# Designing a minibinder for the head-to-tail stopper

The target is the head-to-tail stopper: MTFPAPHVVGHHVFTGVGEDELGNDVETWAEPVDVNVIAWYASMLESLAGHTSRVESDIDLLIPPDSAISIHDKIILPGFEKPFRVMAIEDCCHGFHQWQPGNVAKLKQVTG

The starting binder is: SGEKMAAMIAEMERLIEILKGFGDLARENREELQKALDEVKAMSPEEQEKLKYSIVKNLLFMIAEVEWLESQQ

Structure prediction before any mutation:
Amino acid sequence: MTFPAPHVVGHHVFTGVGEDELGNDVETWAEPVDVNVIAWYASMLESLAGHTSRVESDIDLLIPPDSAISIHDKIILPGFEKPFRVMAIEDCCHGFHQWQPGNVAKLKQVTG
Amino acid sequence: SGEKMAAMIAEMERLIEILKGFGDLARENREELQKALDEVKAMSPEEQEKLKYSIVKNLLFMIAEVEWLESQQ
């Protein structure tokens, strides 16, 4: 059983660390591809549970269970000028019930 | 707290009632969410507190489905 994933976002896969022309380490990402996601909300998962998150994030992105979105990737959300970085993936498929709806990617907007 | 758990249960019940309004379109997910709710209600308060984070995760996906279906009206 799956939830509808009707929303399209941009997905930059993290490709690792390279060097700039001065020899400094720089992170790199692939060109974005369109992927379908379930929904996104201002970060509310921890607030609903009564917990303070240790991961600083702005957005909870609900992704299908088979999504390739992973930590360090960048996400382009409609309506936002700057991309987001995936700070963590919350596993929602191994809870108290046999239900496997998907996972939550914790997003932080890139500054500067 | 027990007040937050009661509110989460009430919200799950409200969302399931909304899903009933979508008939077969939402039937499979509604039936699974009803099973999840029945399991939560059968838990002791101690079990509910231990599993509160997992219960909230289910609630988040229920909210997303209801919002999507309502947007298609």
């Amino acid at each position: 059983m799956t939830f509808p994933a009707p929303h399209v976002v941009g997905h930059h896969v993290f490709t690792g660390v390279g060097e700039d022309e001065l020899g400094n380490d720089v992170e790199t990402w692939a060109e974005p591809v369109d992927v379908n996601v379930i929904a996104w909300y201002a970060s509310m998962l921890e607030s609903l549970a009564g917990h303070t998150s240790r991961v600083e994030s702005d957005i909870d992105l609900l992704i299908p269970p088979d999504s390739a979105i992973s930590i360090h990737d960048k996400i382009i959300l409609p309506g936002f000028e700057k991309p987001f970085r995936v700070m963590a993936i919350e596993d929602c498929c191994h809870g108290f019930h046999q239900w496997q709806p998907g996972n939550v990617a914790k997003l932080k907007q890139v500054t500067g | 707290s027990g007040e937050k758990m009661a509110a989460m249960i009430a919200e799950m019940e409200r969302l399931i009632e909304i899903l009933k309004g979508f008939g077969d379109l939402a039937r499979e997910n509604r039936e699974e969410l009803q099973k999840a709710l029945d399991e939560v209600k059968a838990m002791s308060p101690e079990e509910q507190e231990k599993l509160k984070y997992s219960i909230v995760k289910n609630l988040l996906f229920m909210i997303a489905e209801v919002e999507w279906l309502e947007s298609q009206q």

Every structure and effect on binding described here comes from computational prediction, not laboratory measurement.

## The central helix and its flanks

The starting binder is our first reference, the design a variant must beat. Its Lys52, on helix 3, hydrogen-bonds to the backbone of the target's Ala49. Is alanine in place of Lys52 an upgrade or a downgrade?

Neither; the prediction is a sideways move, so lysine stays. Alanine only grazes Ala49, and the binder's Glu32 and Glu39 lose hydrogen bonds to the target's His97. This design seems able to spare those bonds.

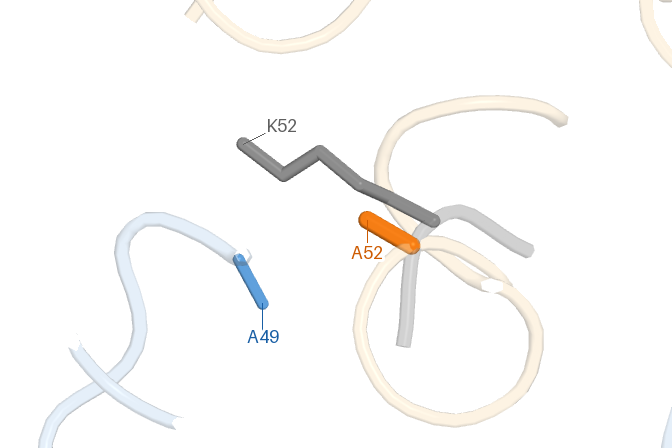
Alanine in place of Lys52 near the target's Ala49, with the old side chain gray, the new one orange and target residues blue. Each close-up shows one of several predicted models, with close polar atoms joined by dashes; only those that persist from model to model count as bonds in the text.

Further along helix 3, Phe61 nestles among target residues including Phe3, Ile38, Leu62 and Pro101. If you try methionine in its place, what do you anticipate?

A predicted decline. The variant has no reliable placement on the target, but a flexible chain plausibly fills this nonpolar pocket less well than a broad ring.

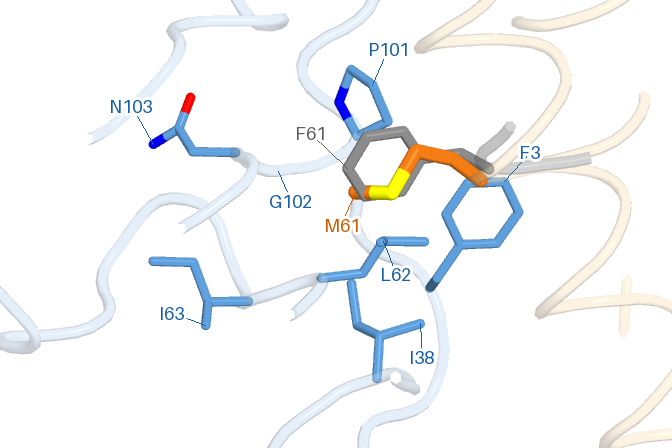
Methionine in place of Phe61, among the target's Phe3, Ile38, Leu62 and Pro101.

Met43, in a binder loop, rests against the target's Phe96. Is histidine in its place likely to make the binder stickier?

No, predicted binding is about unchanged. Histidine finds no lasting contact, and the binder's Glu32 and Glu39 again lose their bonds to the target's His97, suggesting these contacts contribute little.

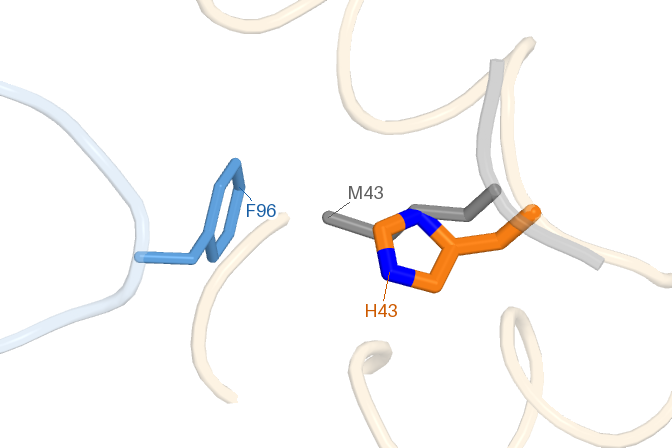
Histidine in place of Met43, beside the target's Phe96.

Near the end of helix 3, Trp68 lies against the target's Pro4 and Pro6. With glutamine in its place, how well does the binder bind?

Less well than before, by prediction, and its position becomes uncertain. Aromatic faces stack well on proline rings, and glutamine probably cannot replace that surface.

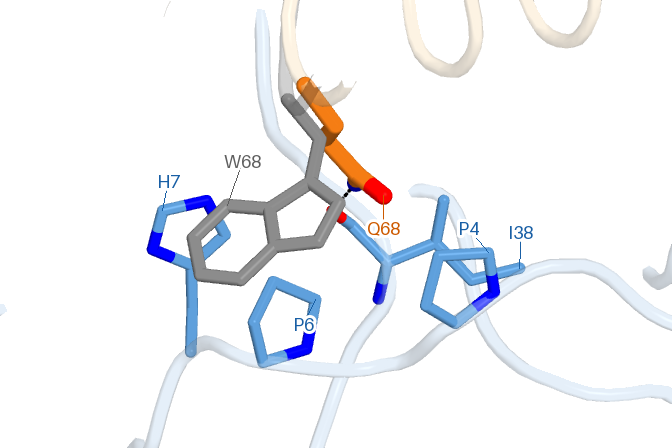
Glutamine in place of Trp68, with the target's Pro4, Pro6, His7 and Ile38.

On helix 2, Lys35 touches the target's His97. Does the variant with phenylalanine in its place bind more tightly than the reference?

No, computed binding is essentially unchanged, and the swap is left behind. The ring meets the target's Gln98, while the binder loses some contacts with His97 and gains others there and nearby. Gains and losses may cancel.

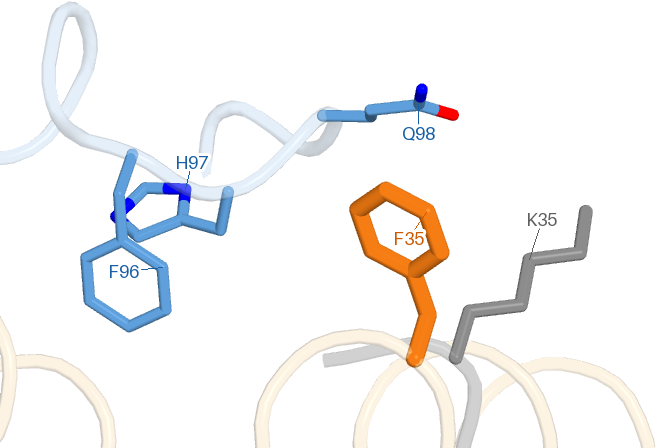
Phenylalanine in place of Lys35, near the target's Phe96, His97 and Gln98.

## Around the target's Leu48

The binder's Val56, on helix 3, sits against the target's Leu45, Leu48 and Ala49. Is alanine in its place an upgrade or a downgrade?

A predicted upgrade, and this variant becomes the reference. Alanine still touches Leu48 and Ala49. The binder's Lys52 loses its hydrogen bond, but helix 1 joins in: Lys4 reaches the target's Ala49 and Gly50, and Met8 reaches its Leu48. The smaller, helix-friendly side chain may let this stretch of the target settle nearer helix 1.

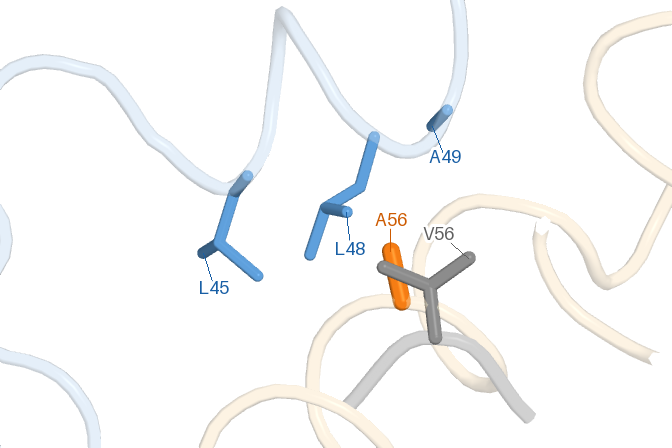
Alanine in place of Val56, facing the target's Leu45, Leu48 and Ala49.

One helical turn away, the binder's Tyr53 touches the target's Leu45, His51 and Glu90 and hydrogen-bonds to its Glu46. What would you anticipate from arginine in its place?

A steep predicted decline, with no dependable bound arrangement. Arginine might seem suited to the nearby glutamates, but its charge apparently cannot make up for tyrosine's ring and hydroxyl.

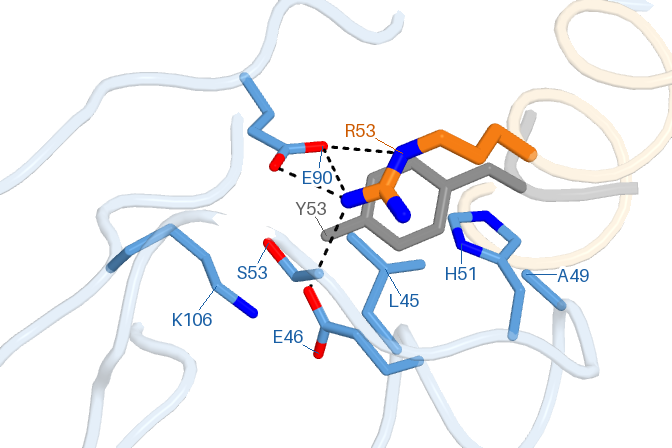
Arginine in place of Tyr53, with the target's Leu45, Glu46, His51 and Glu90.

The binder's Lys4 now hydrogen-bonds to the backbone of the target's Ser47, besides touching Ala49 and Gly50. Is methionine in its place likely to make the binder stickier?

No, it is predicted to be far less sticky. Methionine keeps only the Ala49 contact, and the binder's Met8 and Ala56 part from the target's Leu48. Lysine's amino group, which can donate a hydrogen bond as methionine's side chain cannot, may hold this edge together.

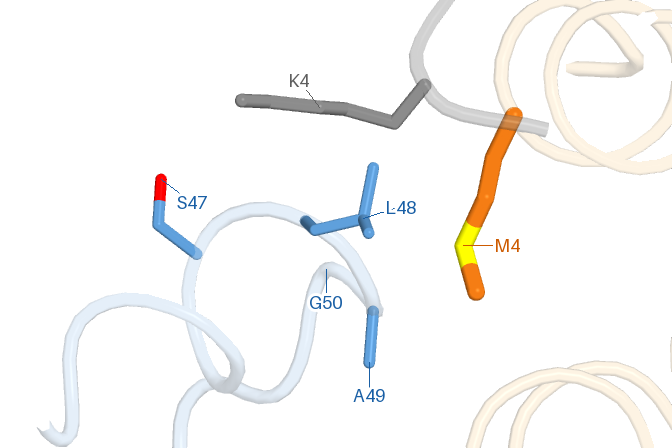
Methionine in place of Lys4, beside the target's Ser47 through Gly50.

## Beside the target's Trp99

Leu33, on the binder's helix 2, has no consistent contact with the target. After a swap to lysine, how well does the binder bind?

Far less well, the prediction says, and no clear binding position emerges. Target contacts do not explain this. Leucine may support the packing of the binder's own helices, where a charge would be costly.

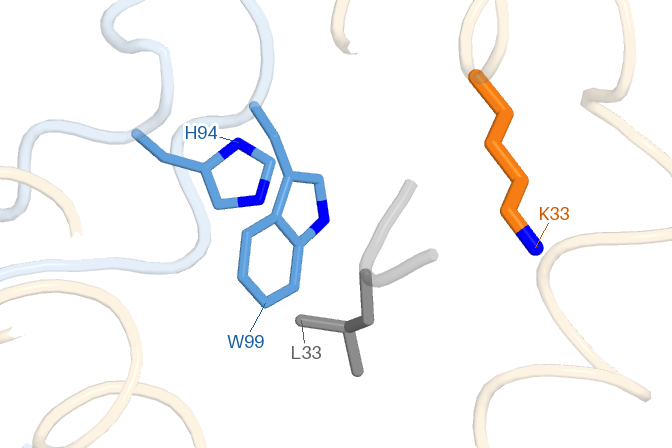
Lysine in place of Leu33, laid onto the earlier design's pose near the target's His94 and Trp99.

Asn58, on helix 3, touches the target's Trp99. With leucine in its place, does the binder bind more tightly than the reference?

Yes, predicted binding is tighter, and the reference now carries both Ala56 and Leu58. Leucine reaches the target's Phe96 as well as Trp99, and a nonpolar side chain probably suits those rings better than an amide. Elsewhere, the binder's Asn29 gains a hydrogen bond to the backbone of the target's Thr2.

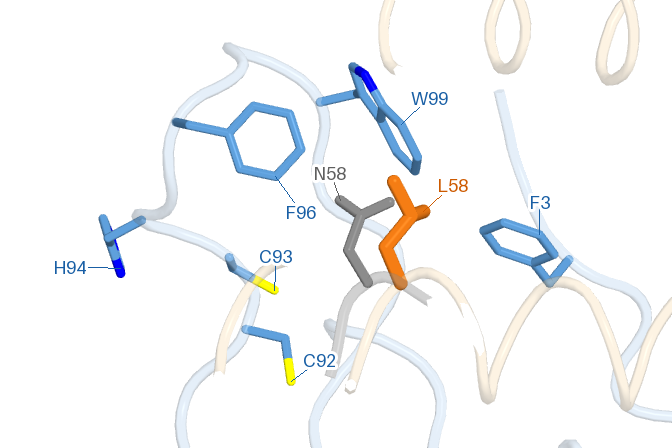
Leucine in place of Asn58, near the target's Phe3, Phe96 and Trp99.

## The pocket and the Ala49 edge

The binder's Phe61 still occupies the pocket lined by the target's Phe3, Ile38, Leu62 and Pro101. Is asparagine in its place an upgrade or a downgrade?

A large predicted downgrade, leaving the complex poorly defined. A short polar side chain would likely leave space empty and bury an amide without good partners.

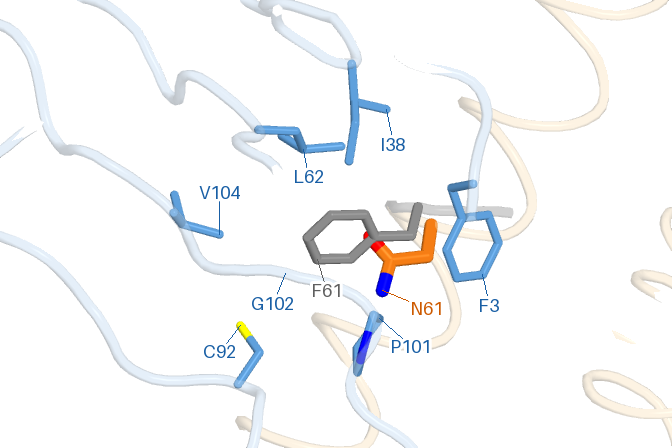
Asparagine in place of Phe61, laid onto the earlier design's pose among the target's Phe3, Ile38, Leu62 and Pro101.

On helix 1, Met8 leans on the target's Leu48. If you put lysine in its place, what outcome do you expect?

A decline in computed binding. Lysine still touches Leu48 and even hydrogen-bonds to its backbone, but the binder's Lys4 loses the target's Ser47 and Gly50, and the binder's Leu59 loses Leu48. The new bond seems not to repay what it displaces.

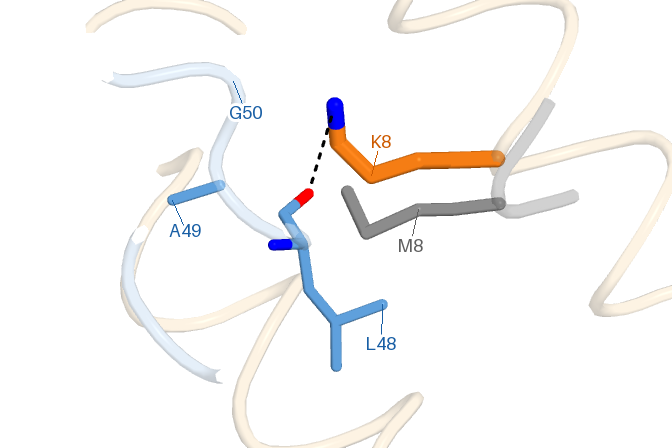
Lysine in place of Met8, with the target's Leu48, Ala49 and Gly50.

Back in the pocket formed by the target's Phe3, Ile38 and Leu62, is valine in place of the binder's Phe61 likely to make it stickier?

No, it is expected to be far less sticky, and the modelled placement is unreliable. Taken with methionine and asparagine, valine suggests that the pocket needs the ring's size and shape as well as its nonpolar character.

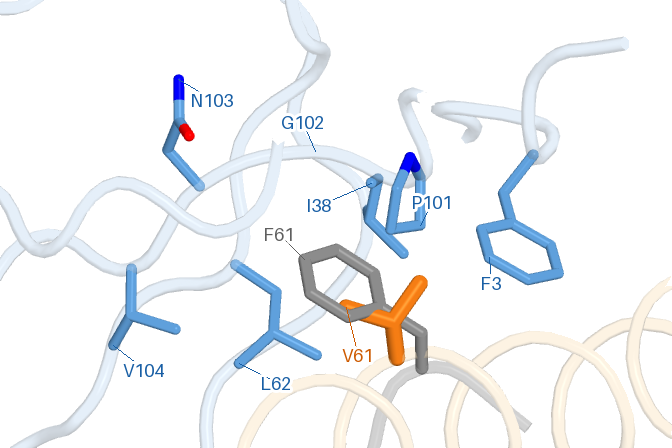
Valine in place of Phe61, among the target's Phe3, Ile38, Leu62 and Val104.

In the current reference, Lys52 rests against the target's Ala49. With alanine in its place on this background, how well does the binder bind?

Far less well, by prediction, with no convincing fit to the target. The same swap makes little difference in the starting binder, and the contacts alone do not explain the contrast. With Ala56 and Leu58 present, the binder may sit in a way that depends more on this lysine.

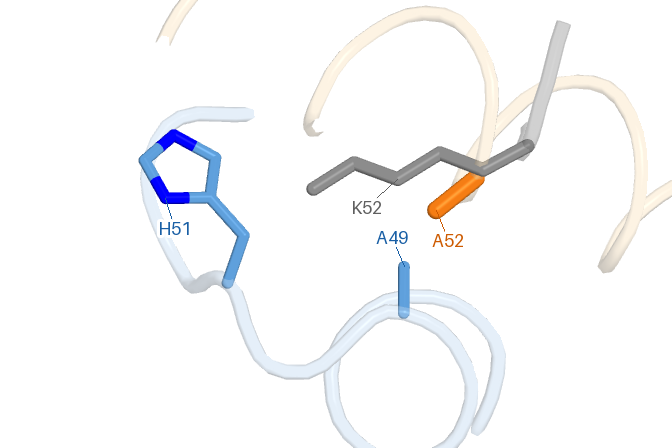
Alanine in place of Lys52, near the target's Ala49 and His51.

## By the target's N-terminus

Glu32, on helix 2, touches the target's Met1. Does the variant with leucine in its place bind more tightly than the reference?

No, modelled binding is essentially unchanged, so glutamate stays. Leucine meets the target's Trp99 while the binder's Leu33 lets go of it, so the swap may simply redistribute contacts.

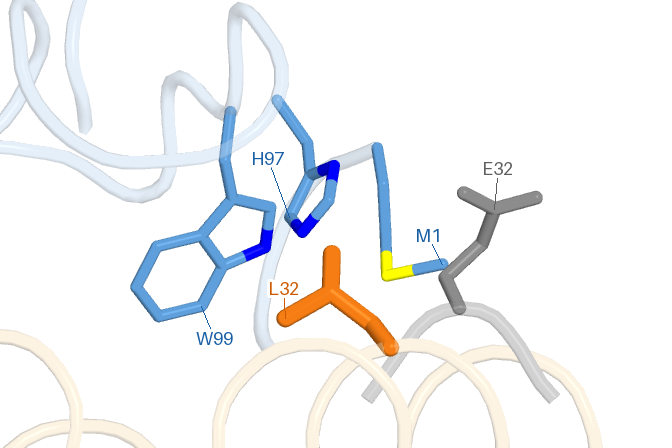
Leucine in place of Glu32, with the target's Met1, His97 and Trp99.

The binder's Met62, on helix 3, only brushes the target's Phe3. Is asparagine in its place an upgrade or a downgrade?

A large predicted upgrade, and the swap is kept. Asparagine settles against Phe3. The binder's Lys4 regains the target's Ala49 and its Ala56 regains Leu48, though some contacts with the target's Tyr41 and Trp99 disappear. A shorter side chain may let the helix seat better, but these shifts do not fully explain so large a gain.

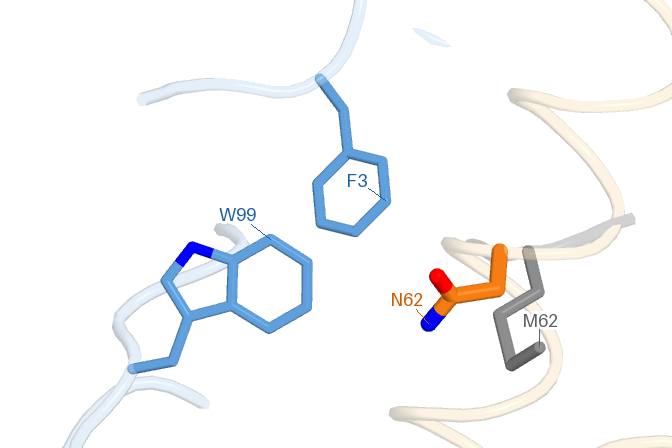
Asparagine in place of Met62, beside the target's Phe3 and Trp99.

## The whole interface

The best design carries Ala56, Leu58 and Asn62, and is predicted to bind far better than the start, with a confidently modelled interface.

Its sequence is: SGEKMAAMIAEMERLIEILKGFGDLARENREELQKALDEVKAMSPEEQEKLKYSIAKLLLFNIAEVEWLESQQ

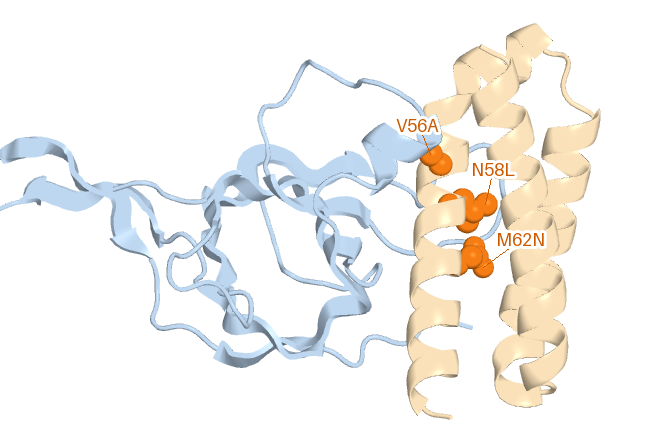
The final complex, with the target pale blue, the binder pale orange and side chains that differ from the start as orange spheres.

The predictions favor an interface carried by the binder's helix 3 and its aromatic side chains: Phe61 in the nonpolar pocket, Trp68 on the target's Pro4 and Pro6, and Tyr53 by the target's Leu45 and Glu90. Between them, they favor small alanine at 56, nonpolar leucine at 58 against the target's Phe96 and Trp99, and compact asparagine over methionine at 62. Along the target's Ser47 to Gly50, they favor keeping the binder's Lys4 and Lys52 as hydrogen-bond donors to the backbone, with nonpolar Met8 alongside.

They disfavor replacing those aromatic rings or putting lysine at binder positions 8 or 33, and show no benefit from the nonpolar swaps at 32 and 35. They also caution against assuming that a swap tolerated in one design will be tolerated in the next.